Biochemist: The target is DCXR from Bugula neritina, with this sequence: MGVAYGMSKAALDQFTRSLALDLAPKQVRVNSVNPGFTKTSIFEGIMPKEDVPGFLDSVATIYPLRKVGQPEEVAKAIAFLASSESSFSTGVLLECDGGVHMNTKVVP

The starting minibinder is: SSSPSLLFPVRKSKGRPTIVLVLSKTLLALLASQLKKNGSKDIKKAAKKSADAYAKFLKALGIKVDDEDREVMEEVMEIVFKKLKKLLQ

Modelled complex:
């Protein structure tokens, strides 16, 4: 088990920043992405296919954007961070999670 | 394109974008697993395998990765593994 305890967002962020500083002199940028719940075909293997849309809709209710992520959406975030369109950004973590990271409210 | 110079880097000098590493919790977990599987004595081997896998991952996402990028990724992965090893101790 690599990072045995499940790396926190804060740990990923700090590792990203530390590595970005180390590699900047080599003209290597280091950024990170933190995706939220993302629709993948694996759910078709663990529940009936007709139940998948309802499950995803229920998960989506806690997301400010009211949807789960699509693989393509995470891929585009990664592509942006890997492209020259972000050439002045290094050491940053991009939340790609429909805003769920801001949903800290406890059910009253 | 020009010969690269940074840690014998393969980055071309004609305005070619810098090579980029995009991390995630999942990627770091996979790299840590590779580090344990290959042992600390063979960081170069782990770095080569992980650089190849990362390049394939980027290509599957539509990101261009040429041979110069691949070579730099291997050198970068070696640095990543050394740093990750210290973090896990």
């Amino acid at each position: 088990m690599g990072v045995a305890y499940g790396m926190s967002k804060a740990a990923l962020d700090q590792f990203t920043r530390s590595l970005a500083l180390d590699l900047a002199p080599k003209q290597v940028r280091v950024n990170s992405v933190n995706p939220g719940f993302t629709k993948t075909s694996i759910f078709e293997g663990i529940m009936p296919k007709e139940d998948v849309p309802g499950f995803l809709d229920s998960v989506a209710t806690i997301y400010p954007l009211r949807k789960v992520g699509q693989p393509e959406e995470v891929a585009k975030a990664i592509a942006f961070l890997a492209s020259s369109e972000s050439s002045f950004s290094t050491g940053v973590l991009l939340e790609c999670d429909g805003g769920v990271h801001m949903n800290t409210k406890v059910v009253p | 394109s020009s010969s690269p110079s940074l840690l014998f880097p393969v980055r071309k000098s004609k305005g070619r974008p810098t090579i980029v590493l995009v991390l995630s919790k999942t990627l770091l977990a996979l790299l840590a697993s590779q580090l344990k599987k290959n042992g600390s004595k063979d960081i170069k081997k782990a770095a080569k395998k992980s650089a190849d896998a990362y390049a394939k991952f980027l290509k599957a996402l539509g990101i261009k990765v040429d041979d110069e990028d691949r070579e730099v990724m291997e050198e970068v992965m070696e640095i990543v593994f050394k740093k990750l090893k210290k973090l896990l101790q």

Structural biologist: All the structures and binding changes here are computed predictions, not measurements.

Biochemist: If the binder carried Leu7 to Ser and Ala32 to Lys, would it bind more strongly?

Structural biologist: No, predicted binding stays about the same, so the parent sequence stands. Loop position 7 makes no lasting contact either way. In the first helix, Ala32 only grazes the target's Val3, and lysine finds no partner.

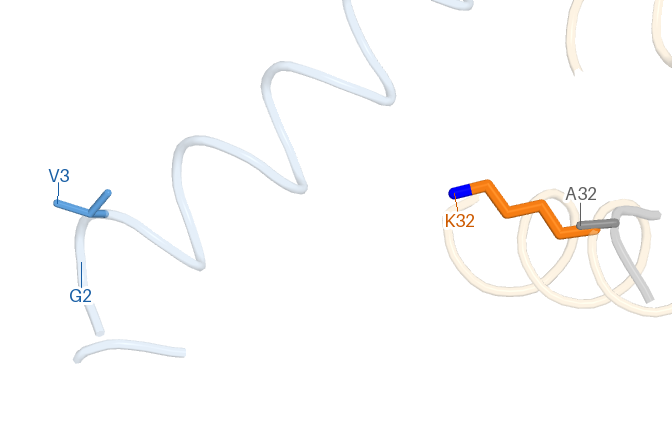
Ala32 to Lys near the target's Gly2 and Val3, with the old side chain gray, the new one orange and target residues blue. Only one of the repeated predictions is pictured each time, with dashes for its possible hydrogen bonds; some don't hold up in repeat predictions, and the text doesn't count them.

Biochemist: Characterise the effect of Lys25 to Arg.

Structural biologist: Essentially unchanged binding is predicted, and lysine stays. Arginine in this first-helix position keeps the contact with the target's Met7, reaches Leu12 and hydrogen-bonds to Asn34, but these additions bring no clear benefit.

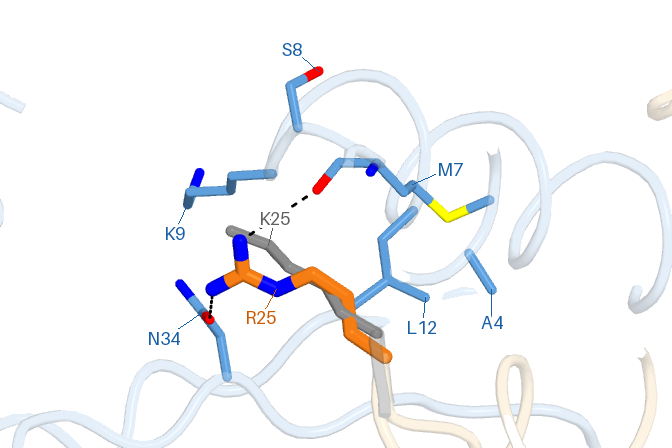
Lys25 to Arg with the target's Met7, Leu12 and Asn34.

Biochemist: Are Lys83 to Met and Leu84 to Val tolerated without loss of affinity?

Structural biologist: No, predicted affinity falls sharply, and the mutant is dropped. In the parent's third helix, Lys83 lies against the target's Phe15 and Leu19, hydrogen-bonds to Ser18 and forms a salt bridge with Asp22, while Leu84 touches Phe15. Methionine has no charge and valine has less reach, so either could matter. The mutant's placement on the target is too uncertain to describe its contacts.

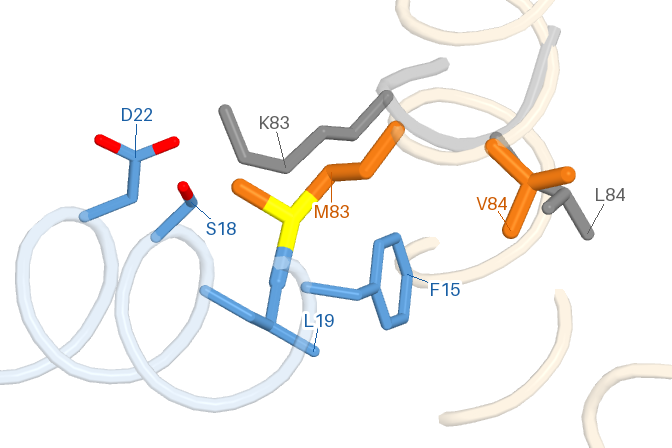
Lys83 to Met and Leu84 to Val with the target's Phe15, Ser18, Leu19 and Asp22.

Biochemist: Is binding impaired by Tyr54 to Asp with Leu87 to Phe?

Structural biologist: Not at all; it's predicted to improve, and this becomes the parent sequence. In the third helix, Phe87 keeps leucine's contact with the target's Phe15 and adds Ala11, plausibly because the ring covers more nonpolar surface. The binder's Phe8 also replaces its Ile63 against the target's Ala82. Position 54, in the second helix, makes no lasting contact, but the swaps' contributions can't be separated.

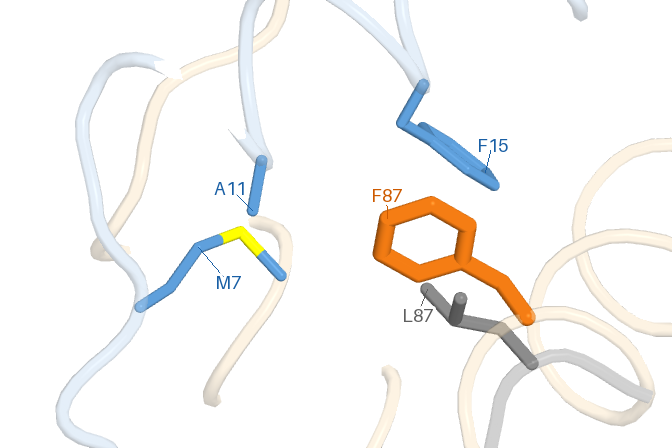
Leu87 to Phe with the target's Met7, Ala11 and Phe15.

Biochemist: Would Val22 to Ala strengthen binding?

Structural biologist: No, modelled binding weakens greatly, so valine stays. It sits in the binder's second strand, which pairs with a target strand, and nestles against the target's Ile78, Leu81 and Ala82. Alanine only brushes Ile78 and Asn31, probably leaving that hydrophobic patch underfilled.

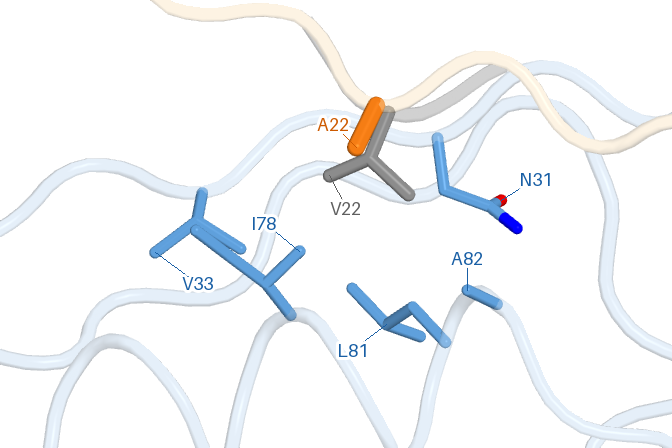
Val22 to Ala with the target's Asn31, Ile78, Leu81 and Ala82.

Biochemist: What is the outcome of Leu21 to Ile?

Structural biologist: Improved binding is predicted, and the swap is carried forward. Isoleucine keeps the backbone hydrogen bonds to the target's Arg29 and Asn31 and the contact with Val30, and adds Val28, though the binder's Leu23 loses touch with Val30. Branching close to the backbone suits strands, which may also help.

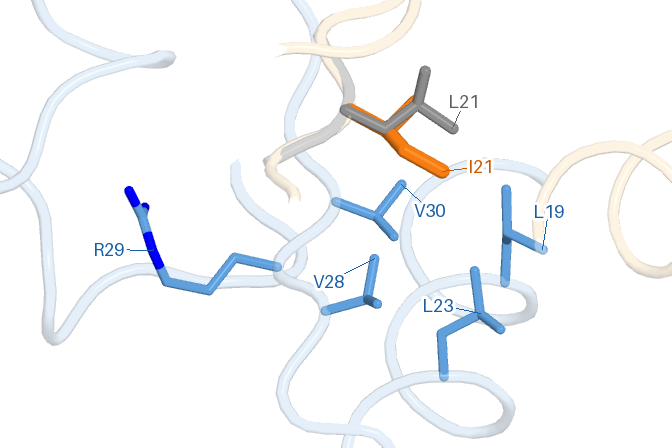
Leu21 to Ile with the target's Val28, Arg29 and Val30.

Biochemist: Can the binder take Phe8 to Val and Val10 to Ala without losing affinity?

Structural biologist: No, computed affinity drops, and neither is kept. Both lie in the first strand. Phe8 spans the target's Ile78 and Ala82, whereas valine reaches only Ala82, and Ala10 loses Val10's glancing contact with Ala82. Gains elsewhere, including a salt bridge from the binder's Glu75 to the target's Lys26, apparently don't compensate.

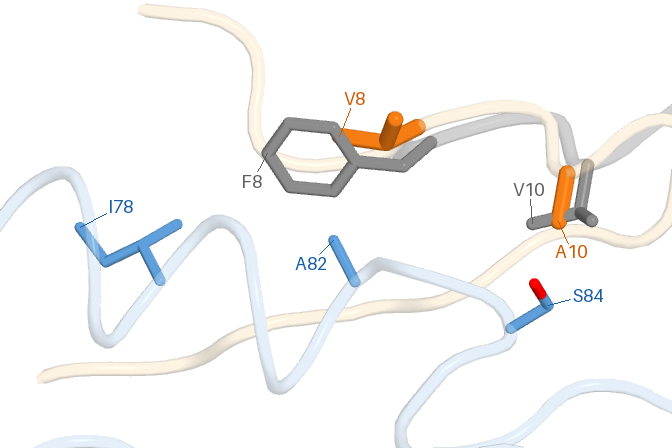
Phe8 to Val and Val10 to Ala with the target's Ile78, Ala82 and Ser84.

Biochemist: Does Phe8 to Leu impair binding?

Structural biologist: Yes, it's predicted to, so phenylalanine remains. Like valine, leucine touches the target's Ala82 but misses Ile78. This lone swap suggests that the phenyl ring fits here better than a smaller aliphatic group.

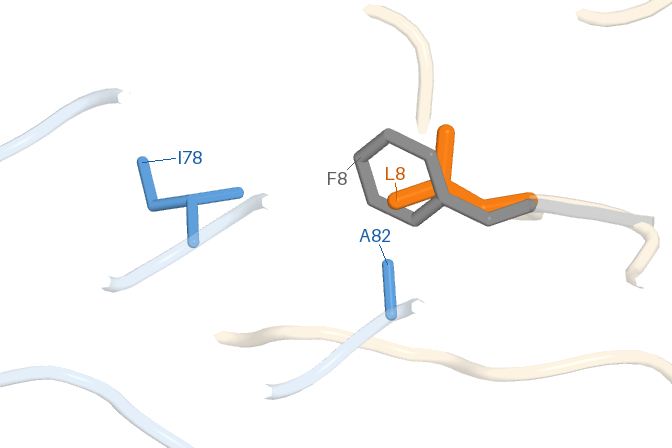
Phe8 to Leu with the target's Ile78 and Ala82.

Biochemist: With Ile19 to Tyr and Val72 to Arg, would binding get stronger?

Structural biologist: Yes, the prediction is stronger binding, and both join the parent sequence. In the second strand, Tyr19 keeps isoleucine's contact with the target's Val28 and backbone hydrogen bond to Arg29. In the third helix, Val72 has no steady partner, but the long arginine hydrogen-bonds to the backbone of the target's Lys26. The binder's Glu75 also forms a salt bridge with that lysine, and its Val10 and Leu23 pick up the target's Ser84 and Val30, respectively. Neither swap can take sole credit.

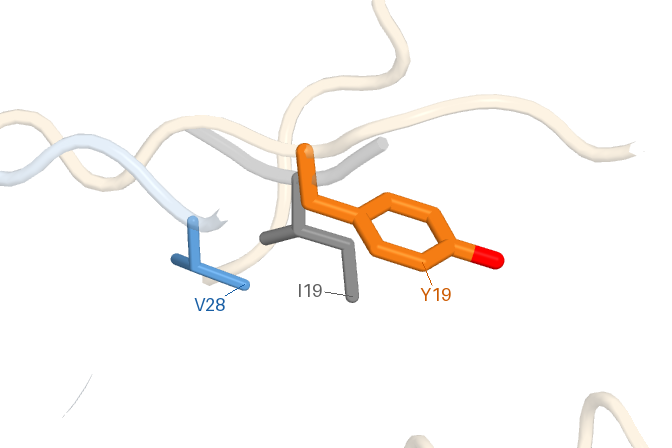
Ile19 to Tyr beside the target's Val28.

Biochemist: Characterise the mutant with Ile21 to Tyr and Lys25 to Ala.

Structural biologist: Severely impaired binding is predicted, and it's set aside. Tyr21 keeps the backbone bonds but trades the target's Val28 for Leu19, and the binder's Val76 loses the target's Leu23, perhaps because the ring crowds that space. Lys25 rests against the target's Ser8 and Lys9 in this parent, whereas alanine merely skims Leu12 and Val33. Either swap could be responsible.

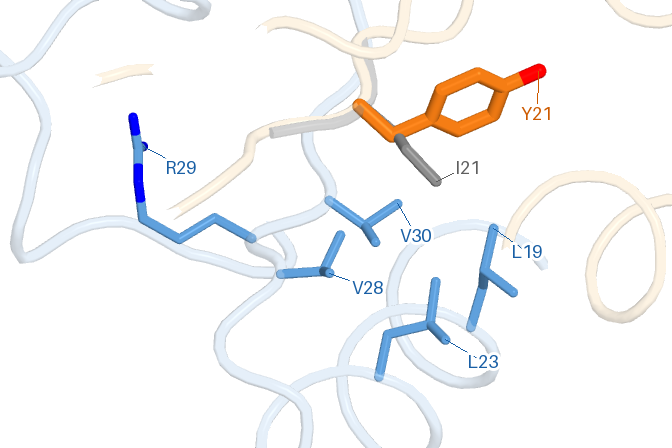
Ile21 to Tyr with the target's Leu19, Leu23, Val28 and Val30.

Biochemist: Are Lys25 to Leu and Leu28 to Glu tolerated?

Structural biologist: No, much of the predicted affinity is lost, and the parent stands. Leu25 touches the target's Lys9 and Leu12 instead of Ser8 and Lys9. Nearby in the first helix, Leu28 lies against the target's Leu12 and Phe15; glutamate gives up Phe15 and contacts Gly6 and Met7, hydrogen-bonding to the latter's backbone. A charge on this nonpolar surface may be costly, though the pair doesn't isolate that.

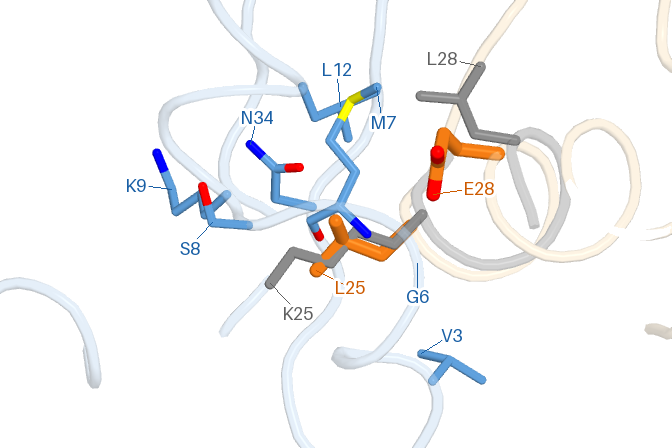
Lys25 to Leu and Leu28 to Glu with the target's Gly6, Met7, Ser8, Lys9 and Leu12.

Biochemist: Does binding suffer with Phe8 to Trp and Leu23 to Ser?

Structural biologist: Yes, heavily in the model, so both are discarded. The binder's Leu23, in the second strand, fits against the target's Phe15, Val30 and Ser32. Serine keeps only the backbone hydrogen bonds to Asn31 and Val33, and Trp8 loses the target's Ala82. Both swaps remove hydrophobic contact, which probably outweighs small gains elsewhere.

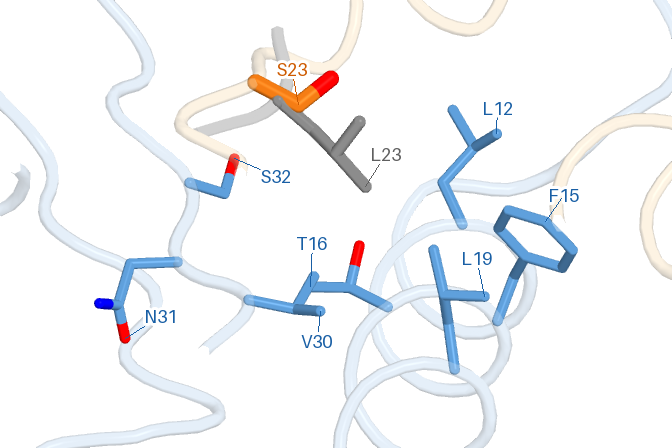
Leu23 to Ser with the target's Phe15, Val30, Asn31 and Ser32.

Biochemist: If the binder carried Glu75 to Lys and Leu84 to Ile, would it hold on more tightly?

Structural biologist: No, expected binding is about the same, and the parent is retained. Ile84 touches the target's Phe15 as leucine does. Lys75 forfeits the salt bridge to the target's Lys26, suggesting that this bridge is dispensable.

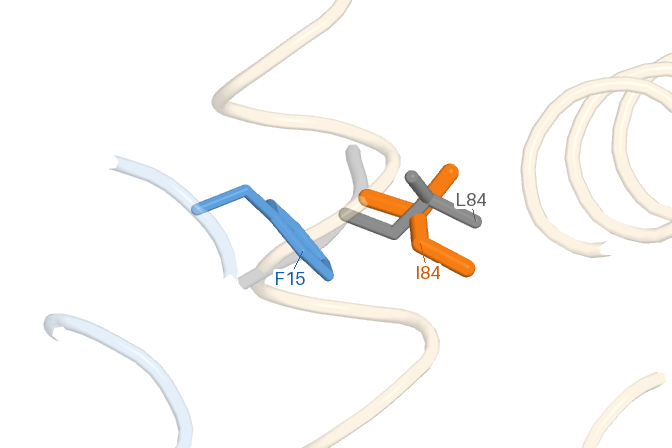
Leu84 to Ile beside the target's Phe15.

Biochemist: How do Val22 to Thr and Leu23 to Phe affect binding?

Structural biologist: It's predicted to be far weaker, so neither stays. Threonine resembles valine in shape but is polar, and keeps the target's Ile78 while losing Leu81 and Ala82. Phe23 retains leucine's contacts and adds the target's Leu19. The loss at position 22 echoes the alanine mutant, though the ring's bulk might also hurt.

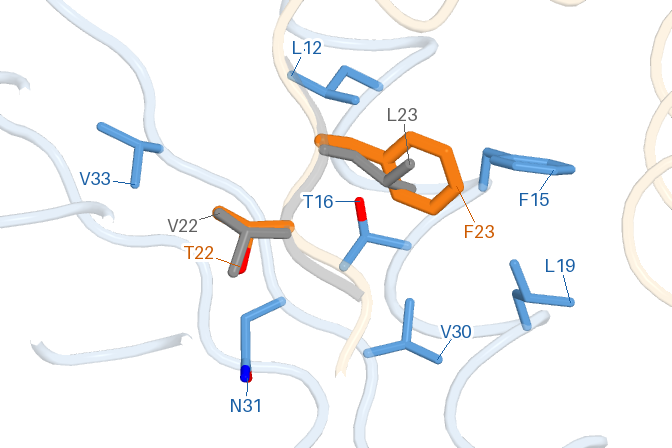
Val22 to Thr and Leu23 to Phe with the target's Phe15, Leu19, Val30 and Asn31.

Biochemist: Is Asn38 to Met tolerated without loss of affinity?

Structural biologist: No, computed affinity declines, and asparagine stays. Neither residue at this first-helix position makes steady contact with the target, and the binder's Tyr19 even gains a backbone hydrogen bond to the target's Gln27. The contacts don't explain the loss.

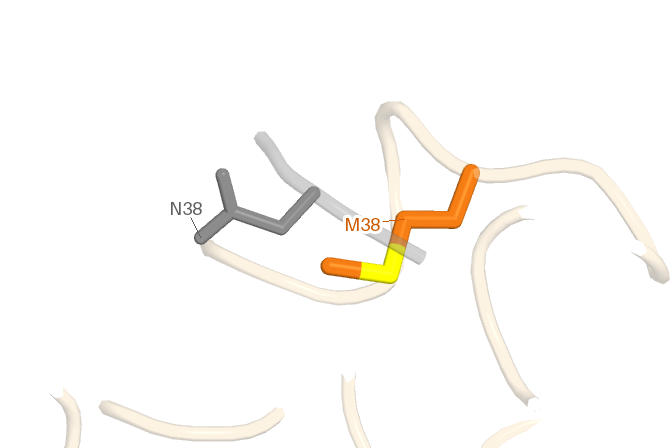
Asn38 to Met, with the old binder laid onto the new pose and no target residue close enough to draw.

Biochemist: Is binding impaired by Tyr19 to Ala with Val80 to Leu?

Structural biologist: Yes, predicted binding weakens, and the mutant is dropped. Ala19 makes backbone bonds to the target's Gln27 and Arg29 but loses Val28. In the third helix, Leu80 touches the target's Leu19 as valine does, while the binder's Val76 loses the target's Leu23 and its Val10 loses Ser84. A smaller residue at 19 or crowding at 80 could account for it.

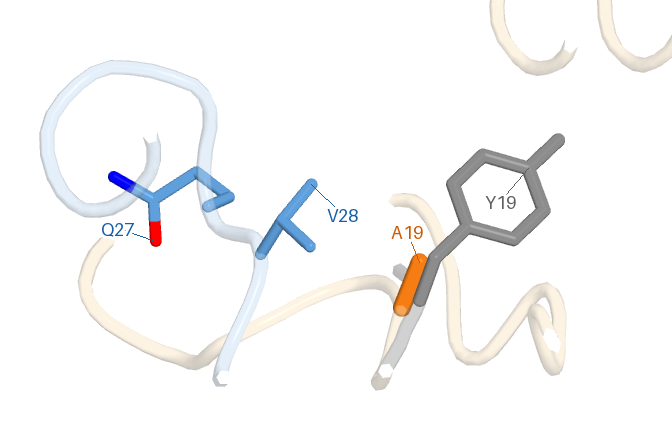
Tyr19 to Ala with the target's Gln27 and Val28.

Biochemist: Which design is best overall?

Structural biologist: The parent carrying Ile19 to Tyr, Leu21 to Ile, Tyr54 to Asp, Val72 to Arg and Leu87 to Phe. It's predicted to bind far better than the start, with a confidently modelled interface: SSSPSLLFPVRKSKGRPTYVIVLSKTLLALLASQLKKNGSKDIKKAAKKSADADAKFLKALGIKVDDEDRERMEEVMEIVFKKLKKFLQ

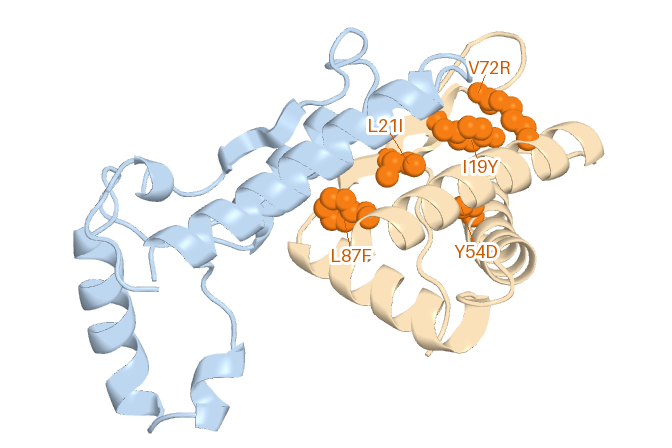
The final complex, with the target pale blue, the binder pale orange and side chains that differ from the start as orange spheres.

Biochemist: So what does this target want from a binder?

Structural biologist: The predictions favor a strand, binder residues 19 to 23, paired with the target's Arg29 to Val33 and lined with well-fitted hydrophobic side chains. That means a sizeable residue at 19 over Val28, isoleucine at 21 against Val28 and Val30, valine at 22 against Ile78, Leu81 and Ala82, and leucine at 23 against Phe15. Binder Phe8 is favored beside the target's Ala82.

Around the target's Phe15, they favor binder Leu28, Phe87 and leucine or isoleucine at 84, with Lys83 reaching the target's Ser18 and Asp22. Binder Arg72 can bond to the target's Lys26 backbone, and lysine or arginine suits position 25.

They disfavor shrinking binder positions 8 or 22, and methionine at 38. With less certainty, because the swaps come in pairs, they also disfavor polar residues at 22, 23 or 28, aromatic rings at 21 or 23, and an uncharged residue at 83.